User: The target is a DUF6894 domain-containing protein from Rhizobiaceae: MPQRYFFHIRKHNHLQLDPEGVELPSHTAALEEAVEAARELLAVKVRNGEVVNGDQFEITDEKGQIIHVLPFRSVLRLKD

The starting binder is a nanobody, numbered sequentially like the target: QVQLVESGGGLVQAGDSLRLSCAASGLDSSNGRLGWFRQAPGREREFVASIDVRFGNTYGTDSVKGRFAISRDNAKNTMYLQMNSLKPEDTAVYYCAATNTFLPRADWDYWGQGTQVTVSS

Modelled complex:
């Protein structure tokens, strides 16, 4: 069943709240949307020559329970 | 080039209704969000309501739920905020905003210049 997920952004010691949330069919769908969003955000930073810092999504349900913590950096495919 | 132009603001009395319009041009996102924010004197700008382009789902903050309704006319590229049962506390500059992303964000990409809504008691 769909439920509402909140995509808060952790910026250092500050949590930027998602006041709205989005109805999605599953935890997996929420994570997939967060990964896609993080990729888009990082693409803009890379294009602009900006620092890719330690920002992350804190994805919660309606009760505020953390479903997943997704560091924006984790969506990059990097190899040494 | 994205442009957002608000209209429909004005001076009304408590209990009145008012409809704001936002003419959007140059917005080319099938997954974007459109929304309204407001800023009262001496306060920070706050989110009011939104509609997503993908599903047409709407959301409004608790303070406006049941009184304000957001809608969109795709044929005219226009978003509306129908404001009913207005209260003096709704007095603010109302901003139309848009973002290119499906997920809600605190920092939206595009902003209008704002339209003043004043509700006298």
């Amino acid at each position: 069943m769909p439920q509402r997920y909140f995509f808060h952004i952790r910026k250092h010691n500050h949590l930027q709240l998602d006041p709205e949330g989005v109805e999605l069919p599953s935890h997996t769908a929420a994570l997939e949307e967060a990964v896609e969003a993080a990729r888009e955000l990082l693409a803009v930073k890379v294009r602009n020559g900006e620092v890719v810092n330690g920002d992350q999504f804190e994805i919660t349900d309606e009760k505020g329970q953390i479903i997943h913590v997704l560091p924006f950096r984790s969506v990059l495919r990097l190899k040494d | 080039q994205v442009q957002l132009v608000e209209s429909g603001g004005g001076l009304v009395q408590a209990g009145d209704s008012l409809r704001l319009s936002c003419a959007a041009s140059g917005l080319d996102s099938s997954n974007g969000r459109l929304g309204w924010f407001r800023q009262a004197p001496g306060r920070e700008r706050e989110f009011v309501a939104s509609i997503d382009v993908r599903f047409g789902n709407t959301y409004g903050t608790d303070s406006v739920k049941g009184r304000f309704a957001i809608s969109r006319d795709n044929a005219k590229n226009t978003m509306y905020l129908q404001m009913n049962s207005l209260k003096p506390e709704d007095t603010a500059v109302y901003y139309c905003a848009a973002t290119n992303t499906f997920l809600p964000r605190a920092d939206w990409d595009y902003w209008g210049q704002g339209t003043q809504v004043t509700v006298s008691s």

Model: All structures and binding effects here are computed predictions that only experiments could confirm.

User: Are methionine in place of Ser50, valine in place of Tyr59 and histidine in place of Thr101 likely to make the binder stickier?

Model: The first two sit in the CDR2 loop and the third in CDR3, with unknown contacts because the starting binder cannot be placed reliably. The mutant is predicted to be less sticky, so the start remains the parent sequence. Its placement is also uncertain, leaving the drop unexplained.

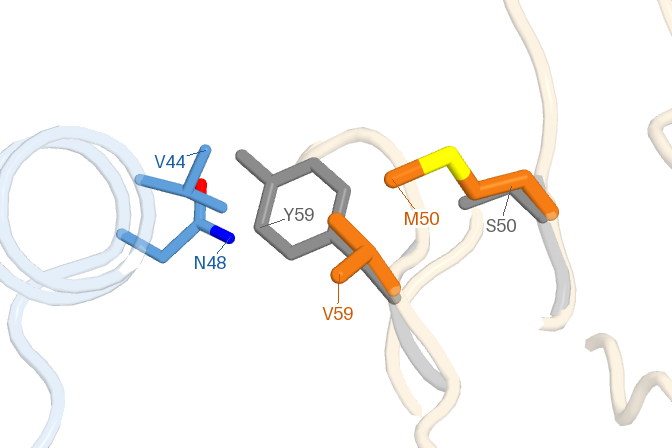
Methionine in place of Ser50 and valine in place of Tyr59 are overlaid near target Val44 and Asn48, with old side chains gray, new ones orange and target residues blue. Only one of the repeated predictions is pictured each time, with dashes for its possible hydrogen bonds; a bond that most other predictions lack is treated as absent in the text.

User: Were the binder to carry tyrosine in place of Trp108, how would it fare?

Model: This CDR3 tryptophan has no assignable contacts. The mutant is predicted to fare far better and becomes the parent sequence. A defined complex emerges, with Tyr108 hydrogen-bonding to target Glu20. Its hydroxyl may reach that carboxylate in a way tryptophan cannot.

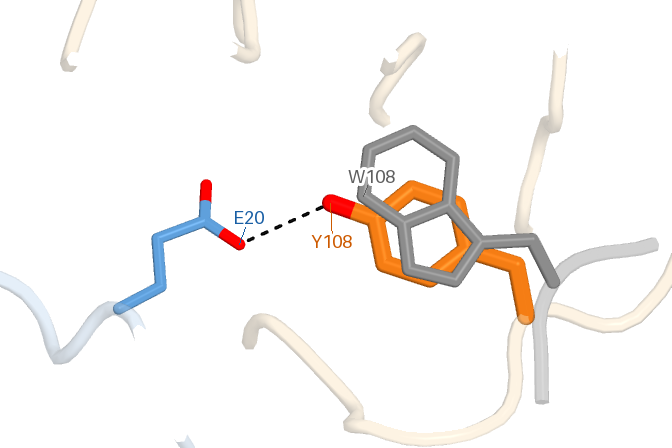
Tyrosine in place of Trp108 is shown with target Glu20.

User: How does binding shift, if at all, with tyrosine in place of Ser50 and glycine in place of Phe102?

Model: Ser50 hydrogen-bonds to target Glu20, while Phe102 in CDR3 rests against target Val22 and Glu33. Predicted binding shifts sharply downward, and no reliable complex remains. Tyrosine may crowd the glutamate and glycine removes a packing surface, so either could be responsible.

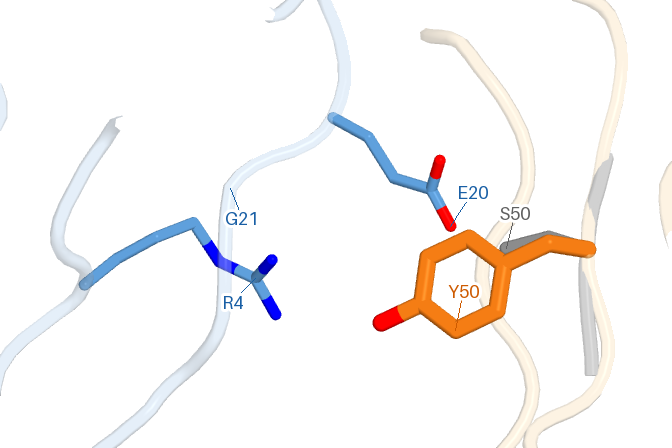
Tyrosine in place of Ser50 is overlaid near target Arg4, Glu20 and Gly21.

User: Is complex formation favoured or disfavoured by glutamine in place of Asn57, phenylalanine in place of Thr101 and glycine in place of Arg105?

Model: Asn57 in CDR2 has no lasting contact, while in CDR3 Thr101 grazes target Glu40 and Arg105 grazes target Leu41. Formation is predicted to be favoured, and all three join the parent sequence.

Gln57 lies against target Glu23 and hydrogen-bonds to its backbone, and Phe101 covers target Glu40 and Leu41. The binder's Gly105 backbone and Asp107 both hydrogen-bond to target Gln16. Longer reach, added nonpolar surface and a more pliable loop may each help, but their shares cannot be separated.

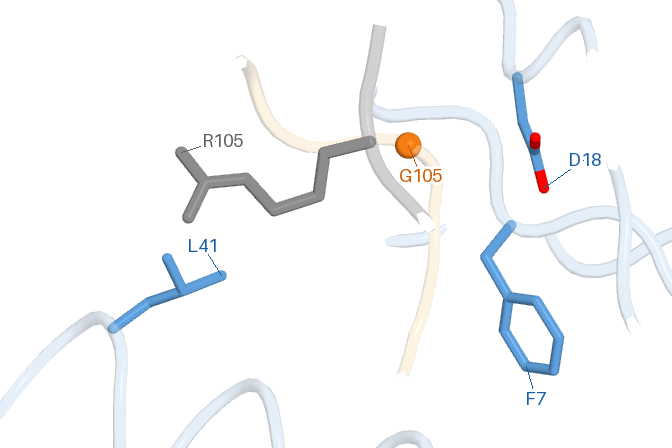
Glycine in place of Arg105 is shown with target Phe7, Asp18 and Leu41.

User: Are arginine in place of Asn31 and leucine in place of Phe102 likely to make the binder stickier?

Model: Asn31 in CDR1 has no consistent partner, and Phe102 meets target Val22 and Glu33. The mutant is predicted to be far less sticky. It cannot be placed with confidence, so contacts do not reveal which substitution matters.

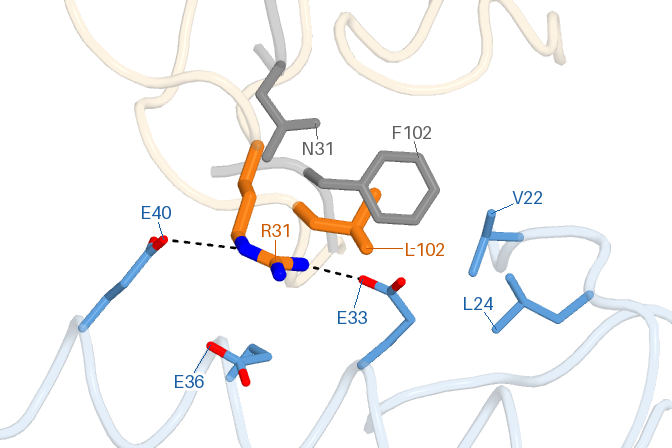
Arginine in place of Asn31 and leucine in place of Phe102 appear with target Val22, Glu33 and Glu40.

User: With aspartate in place of Pro104 and glutamate in place of Asp107, how would the binder fare?

Model: In CDR3, Pro104 nestles against target Asp18, Glu20, Gly21 and Val22, and Asp107 hydrogen-bonds to target Gln16. The mutant is expected to fare far worse than the parent sequence. No dependable complex forms, perhaps because Asp104 brings negative charge to an acidic target loop, though the longer Glu107 could also contribute.

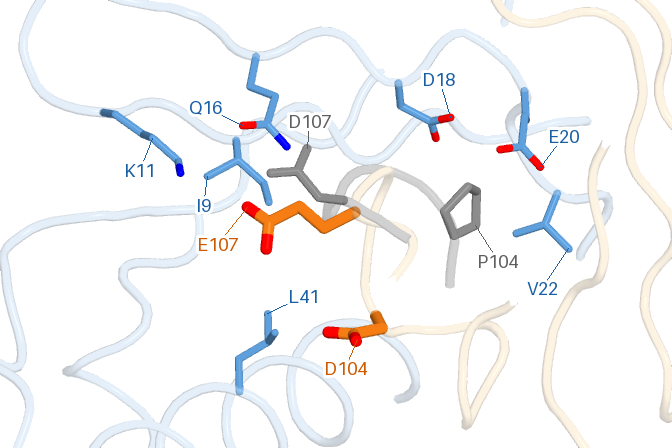
Aspartate in place of Pro104 and glutamate in place of Asp107 are overlaid near target Gln16, Asp18 and Glu20.

User: How does binding shift with only asparagine in place of Pro104?

Model: The proline lies along that same target loop. Modelled binding falls steeply, again without a trustworthy placement. Asparagine is neutral, which suggests that proline's rigid, nonpolar ring matters beyond simply avoiding repulsion.

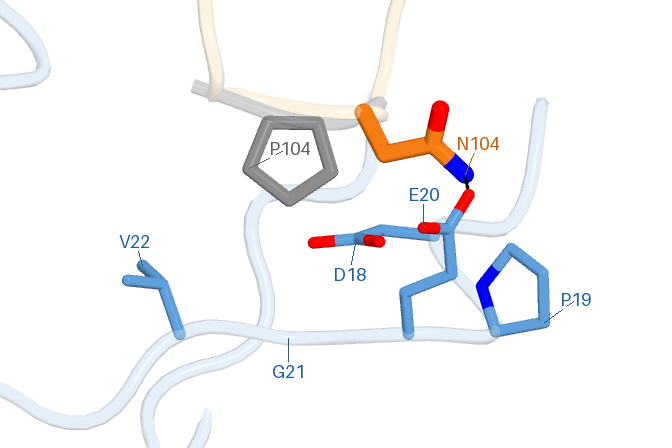
Asparagine in place of Pro104 is shown with target Asp18 through Val22.

User: Do isoleucine in place of Phe102 and phenylalanine in place of Leu103 favour or disfavour the complex?

Model: Phe102 touches target Val22 and Glu33, and Leu103 sits among target Phe7, Glu33, Ala34 and Ala37. The complex is predicted to be strongly disfavoured, with its geometry unresolved. Both positions stay hydrophobic, so shape probably matters at one or both.

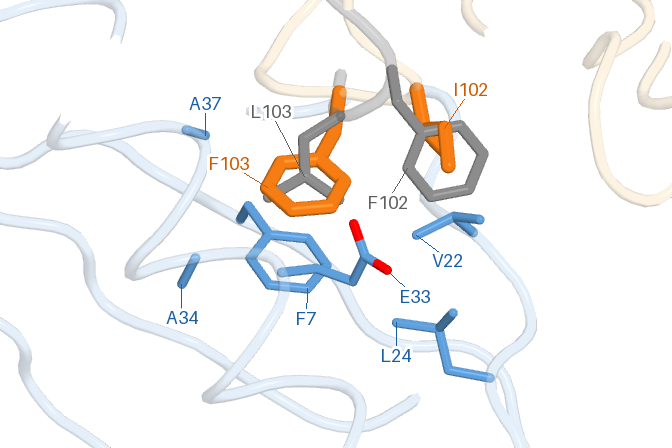
Isoleucine in place of Phe102 and phenylalanine in place of Leu103 appear with target Phe7, Val22, Glu33 and Ala37.

User: Is alanine in place of Arg33 likely to make the binder stickier?

Model: Arg33 in CDR1 forms a salt bridge with target Glu20. The mutant is predicted to be much less sticky and has no settled position. Alanine lacks both charge and reach, suggesting that the bridge anchors the binder.

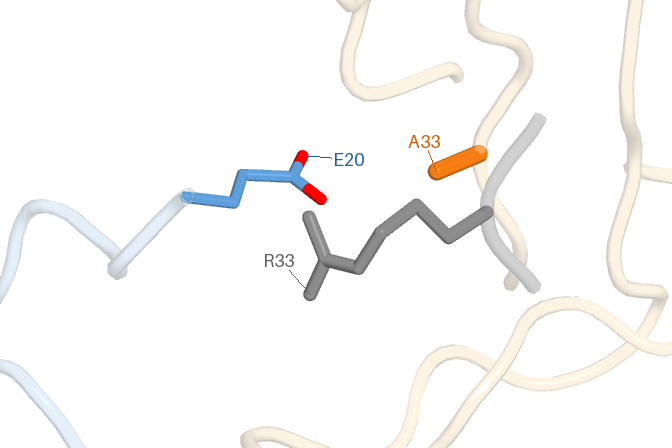
Alanine in place of Arg33 is shown with target Glu20.

User: Were the binder to carry asparagine in place of Asp52 and tyrosine in place of Phe55, how would it fare?

Model: Neither CDR2 residue consistently touches the target. The mutant is predicted to fare far better and becomes the parent sequence.

Tyr55 lies against target Val22, Leu24 and Glu33 and hydrogen-bonds to that glutamate. Binder Arg54 gains a salt bridge to target Glu36, while binder Phe102 leaves target Val22 and Glu33. Asn52 makes no steady contact, but shedding a negative charge may suit this acidic surface, so the new hydroxyl cannot take sole credit.

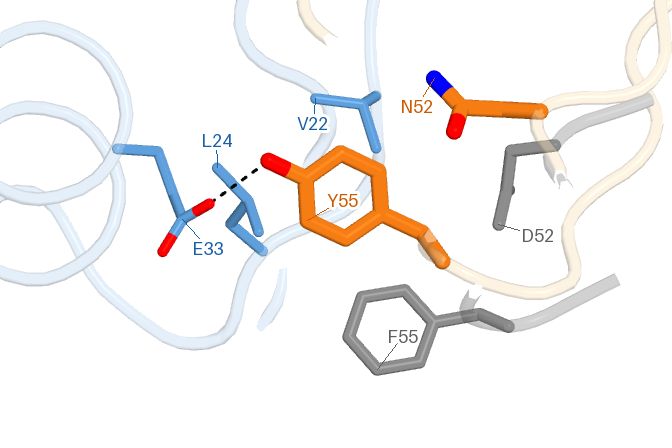
Asparagine in place of Asp52 and tyrosine in place of Phe55 appear with target Val22, Leu24 and Glu33.

User: Does binding shift with just arginine in place of Asn31?

Model: Asn31 still has no regular target partner. Computed binding shifts far downward. Arg31 finds no steady partner either, so the contacts do not explain the loss.

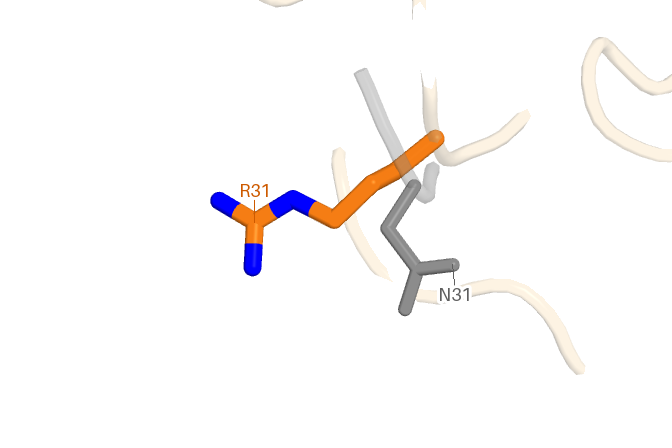
Arginine in place of Asn31 is shown with no target residue close enough to draw.

User: Is formation favoured or disfavoured by arginine in place of Asn31 together with asparagine in place of Pro104?

Model: Asn31 is unengaged, while Pro104 fits against target Asp18 and Glu20 through Val22. Formation is predicted to be disfavoured. Arg31 now forms a salt bridge with target Glu40, but Asn104 only brushes target Ile9, Gln16, Leu41 and Phe57. The lost proline packing may outweigh any gain from the bridge.

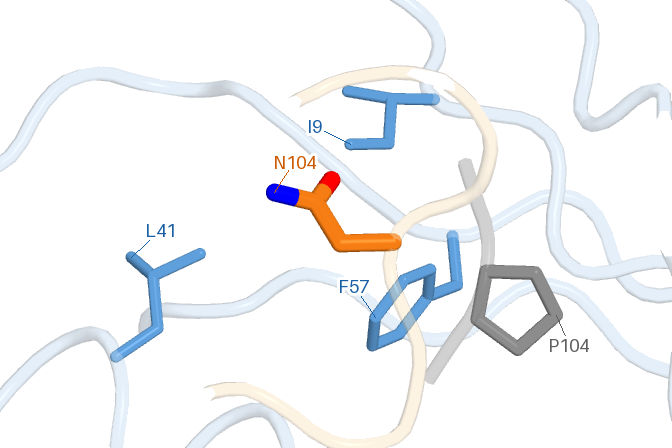
Asparagine in place of Pro104 is overlaid near target Ile9, Leu41 and Phe57.

User: Are lysine in place of Arg54 and asparagine in place of Pro104 likely to make the binder stickier?

Model: Arg54 in CDR2 forms salt bridges with target Glu33 and Glu36, and Pro104 lines the target's acidic loop. The mutant is expected to be far less sticky. Lys54 keeps those bridges, while Asn104 merely skims target Ile9, Gln16 and Leu41. Lost loop packing is a plausible cause, though lysine may also pair less well.

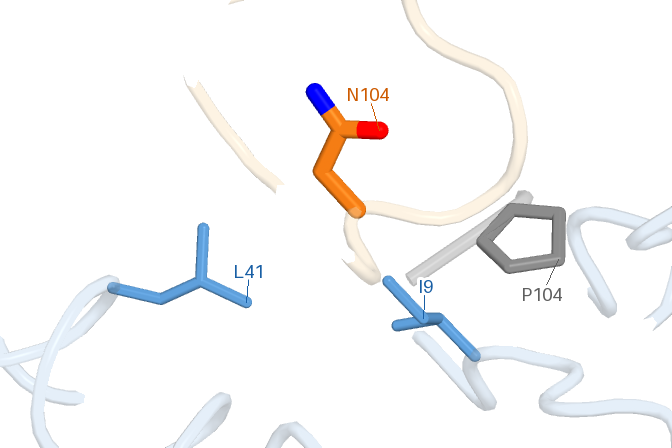
Asparagine in place of Pro104 is overlaid near target Ile9 and Leu41.

User: How would the binder fare with arginine in place of Asn31, lysine in place of Arg54 and leucine in place of Phe102?

Model: Asn31 has no partner, Arg54 pairs with target Glu33 and Glu36, and Phe102 lies on the target helix at Glu36, Ala37 and Glu40. The prediction is far worse than for the parent sequence. Arg31 bridges to target Glu40, but Lys54 loses target Glu36, and Leu102 only grazes target Val22 and Glu33. A looser hold on the helix may be responsible.

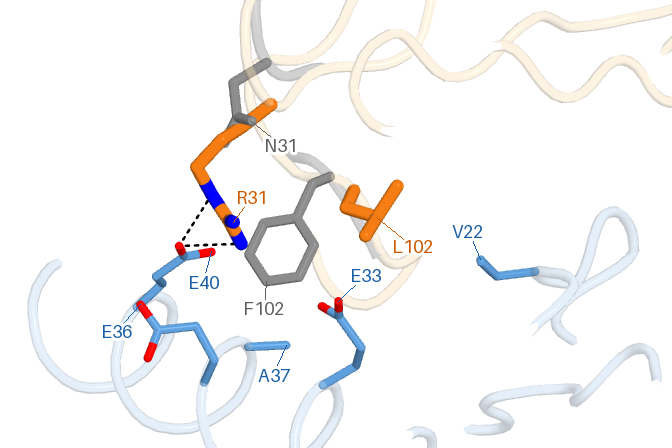
Arginine in place of Asn31 and leucine in place of Phe102 appear with target Val22, Glu33, Glu36 and Glu40.

User: How does binding shift with asparagine in place of Pro104 alone in this parent sequence?

Model: Pro104 contacts target Asp18, Glu20, Gly21 and Val22. Predicted binding shifts downward. Of those, Asn104 keeps only Asp18, again suggesting that proline's ring fits the loop better than a flexible polar side chain.

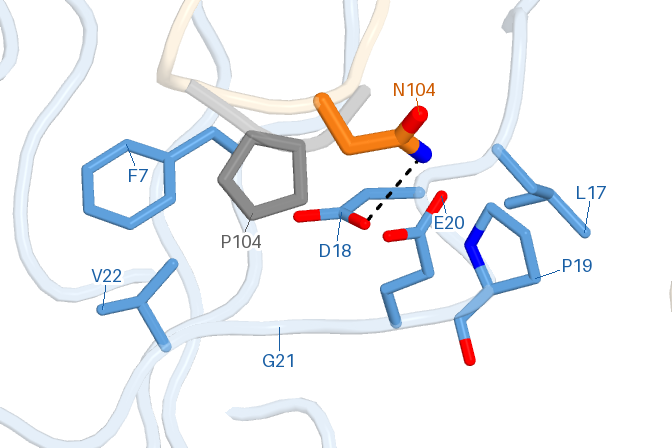
Asparagine in place of Pro104 is shown with target Phe7 and Leu17 through Val22.

User: Is the complex favoured or disfavoured by isoleucine in place of Arg33, glycine in place of Ser50 and lysine in place of Tyr55?

Model: Arg33 and Ser50 both hold target Glu20, and Tyr55 covers target Val22, Leu24 and Glu33. The complex is predicted to be heavily disfavoured, with no credible arrangement. Removing those polar partners along with the aromatic ring probably weakens several parts of the interface at once.

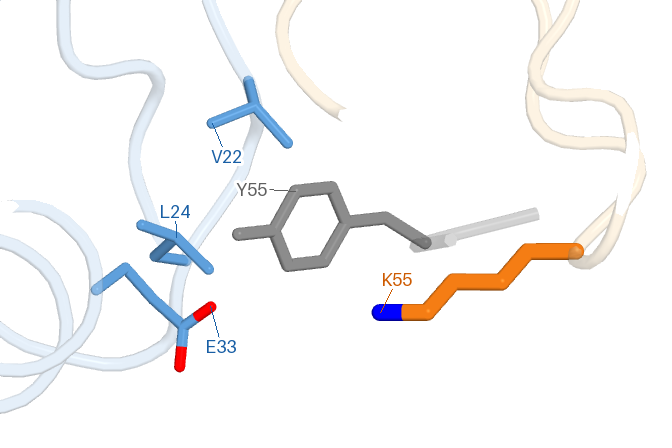
Lysine in place of Tyr55 is overlaid near target Val22, Leu24 and Glu33.

User: Is lysine in place of Arg54, by itself, likely to make the binder stickier?

Model: Arg54 spans target Glu33 and Glu36. The mutant is predicted to be far less sticky. Here Lys54 bridges only to target Glu33. Lysine reaches both glutamates in an earlier mutant that also fares poorly, so arginine's broad guanidinium group may offer better hydrogen-bond geometry as well as reach.

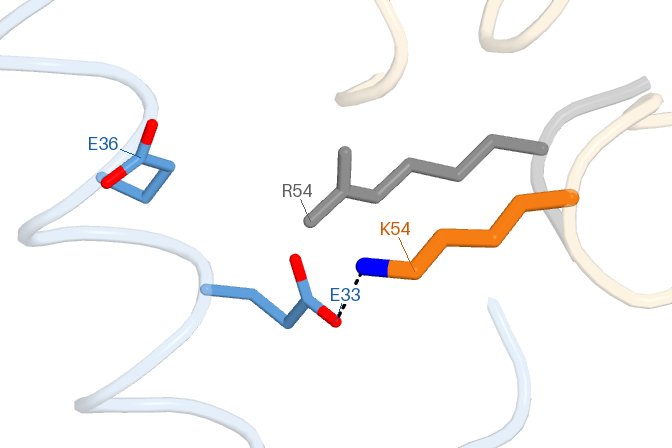
Lysine in place of Arg54 is shown with target Glu33 and Glu36.

User: Were the binder to carry only leucine in place of Phe102, how would it fare?

Model: Phe102 rests on target Glu36, Ala37 and Glu40. The mutant is expected to fare far worse than the parent sequence. Leu102 meets target Val22 instead, and binder Phe101 loses target Ala37. The flat ring probably covers the helix, and helps seat its neighbour, better than leucine can.

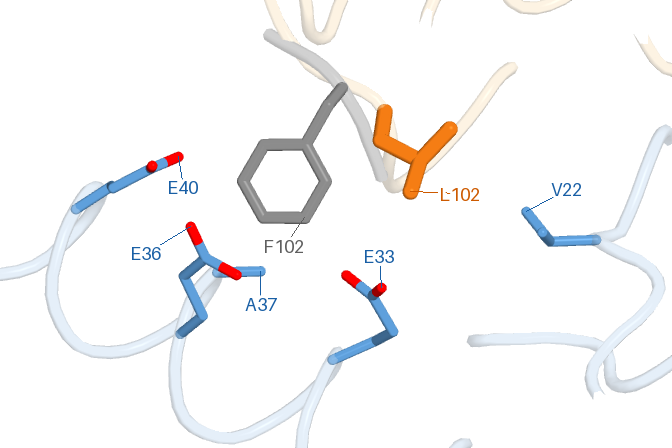
Leucine in place of Phe102 is shown with target Val22, Glu36, Ala37 and Glu40.

User: How does binding shift with arginine in place of Asn31 and glutamine in place of Asp107?

Model: Asn31 makes no lasting contact, and Asp107 hydrogen-bonds to target Gln16. Modelled binding shifts sharply downward. Arg31 bridges to target Glu36 and Glu40, while Gln107 touches target Gln16 without the hydrogen bond. That loss may matter, but Arg31 alone is already very costly, so the cause is unclear.

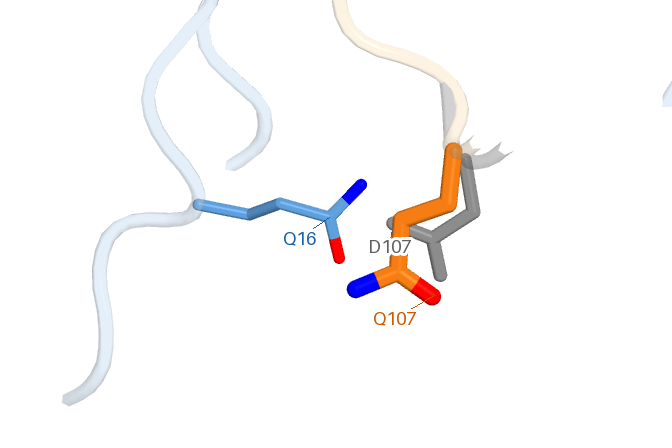
Glutamine in place of Asp107 is shown with target Gln16.

User: Which design comes out best overall?

Model: It has asparagine in place of Asp52, tyrosine in place of Phe55, glutamine in place of Asn57, phenylalanine in place of Thr101, glycine in place of Arg105 and tyrosine in place of Trp108. Predicted to bind far better than the start, it reads: QVQLVESGGGLVQAGDSLRLSCAASGLDSSNGRLGWFRQAPGREREFVASINVRYGQTYGTDSVKGRFAISRDNAKNTMYLQMNSLKPEDTAVYYCAATNFFLPGADYDYWGQGTQVTVSS

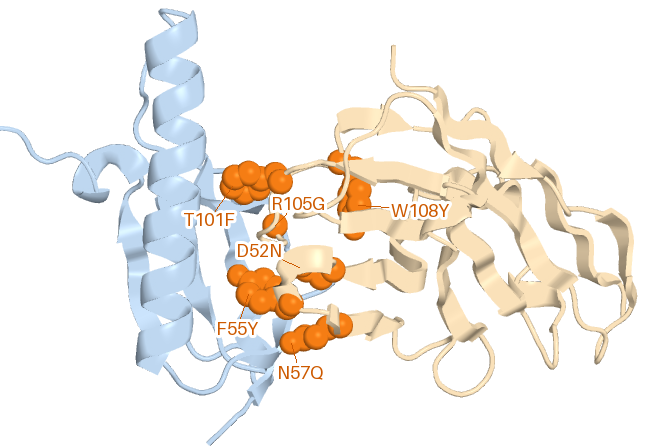
The final complex shows the target in pale blue and the binder in pale orange, with side chains that differ from the start as orange spheres.

User: What does this target want from a binder?

Model: The predictions favour well-placed positive charges and hydrogen-bond donors for its glutamates. Binder Arg33, a small Ser50 and Tyr108 converge on target Glu20, flanked by binder Phe47 and Tyr59. Binder Arg54 pairs with target Glu33 and Glu36, Tyr55 offers a ring and a hydroxyl to target Glu33, and Gln57 reaches the backbone of target Glu23.

In CDR3 they favour closely fitted nonpolar shapes: Phe101 and Phe102 on the target helix, Leu103 among target Phe7, Ala34, Ala37 and Phe57, and Pro104 against the acidic loop. Binder Gly105 and Asp107 add hydrogen bonds to target Gln16.

They disfavour stripping target Glu20 of its partners, putting a polar residue at binder position 104, and even the conservative choices of lysine at 54 or leucine at 102. Extra positive charge is not enough either, since every mutant with arginine at binder position 31 is predicted to bind less well, even when it gains a salt bridge.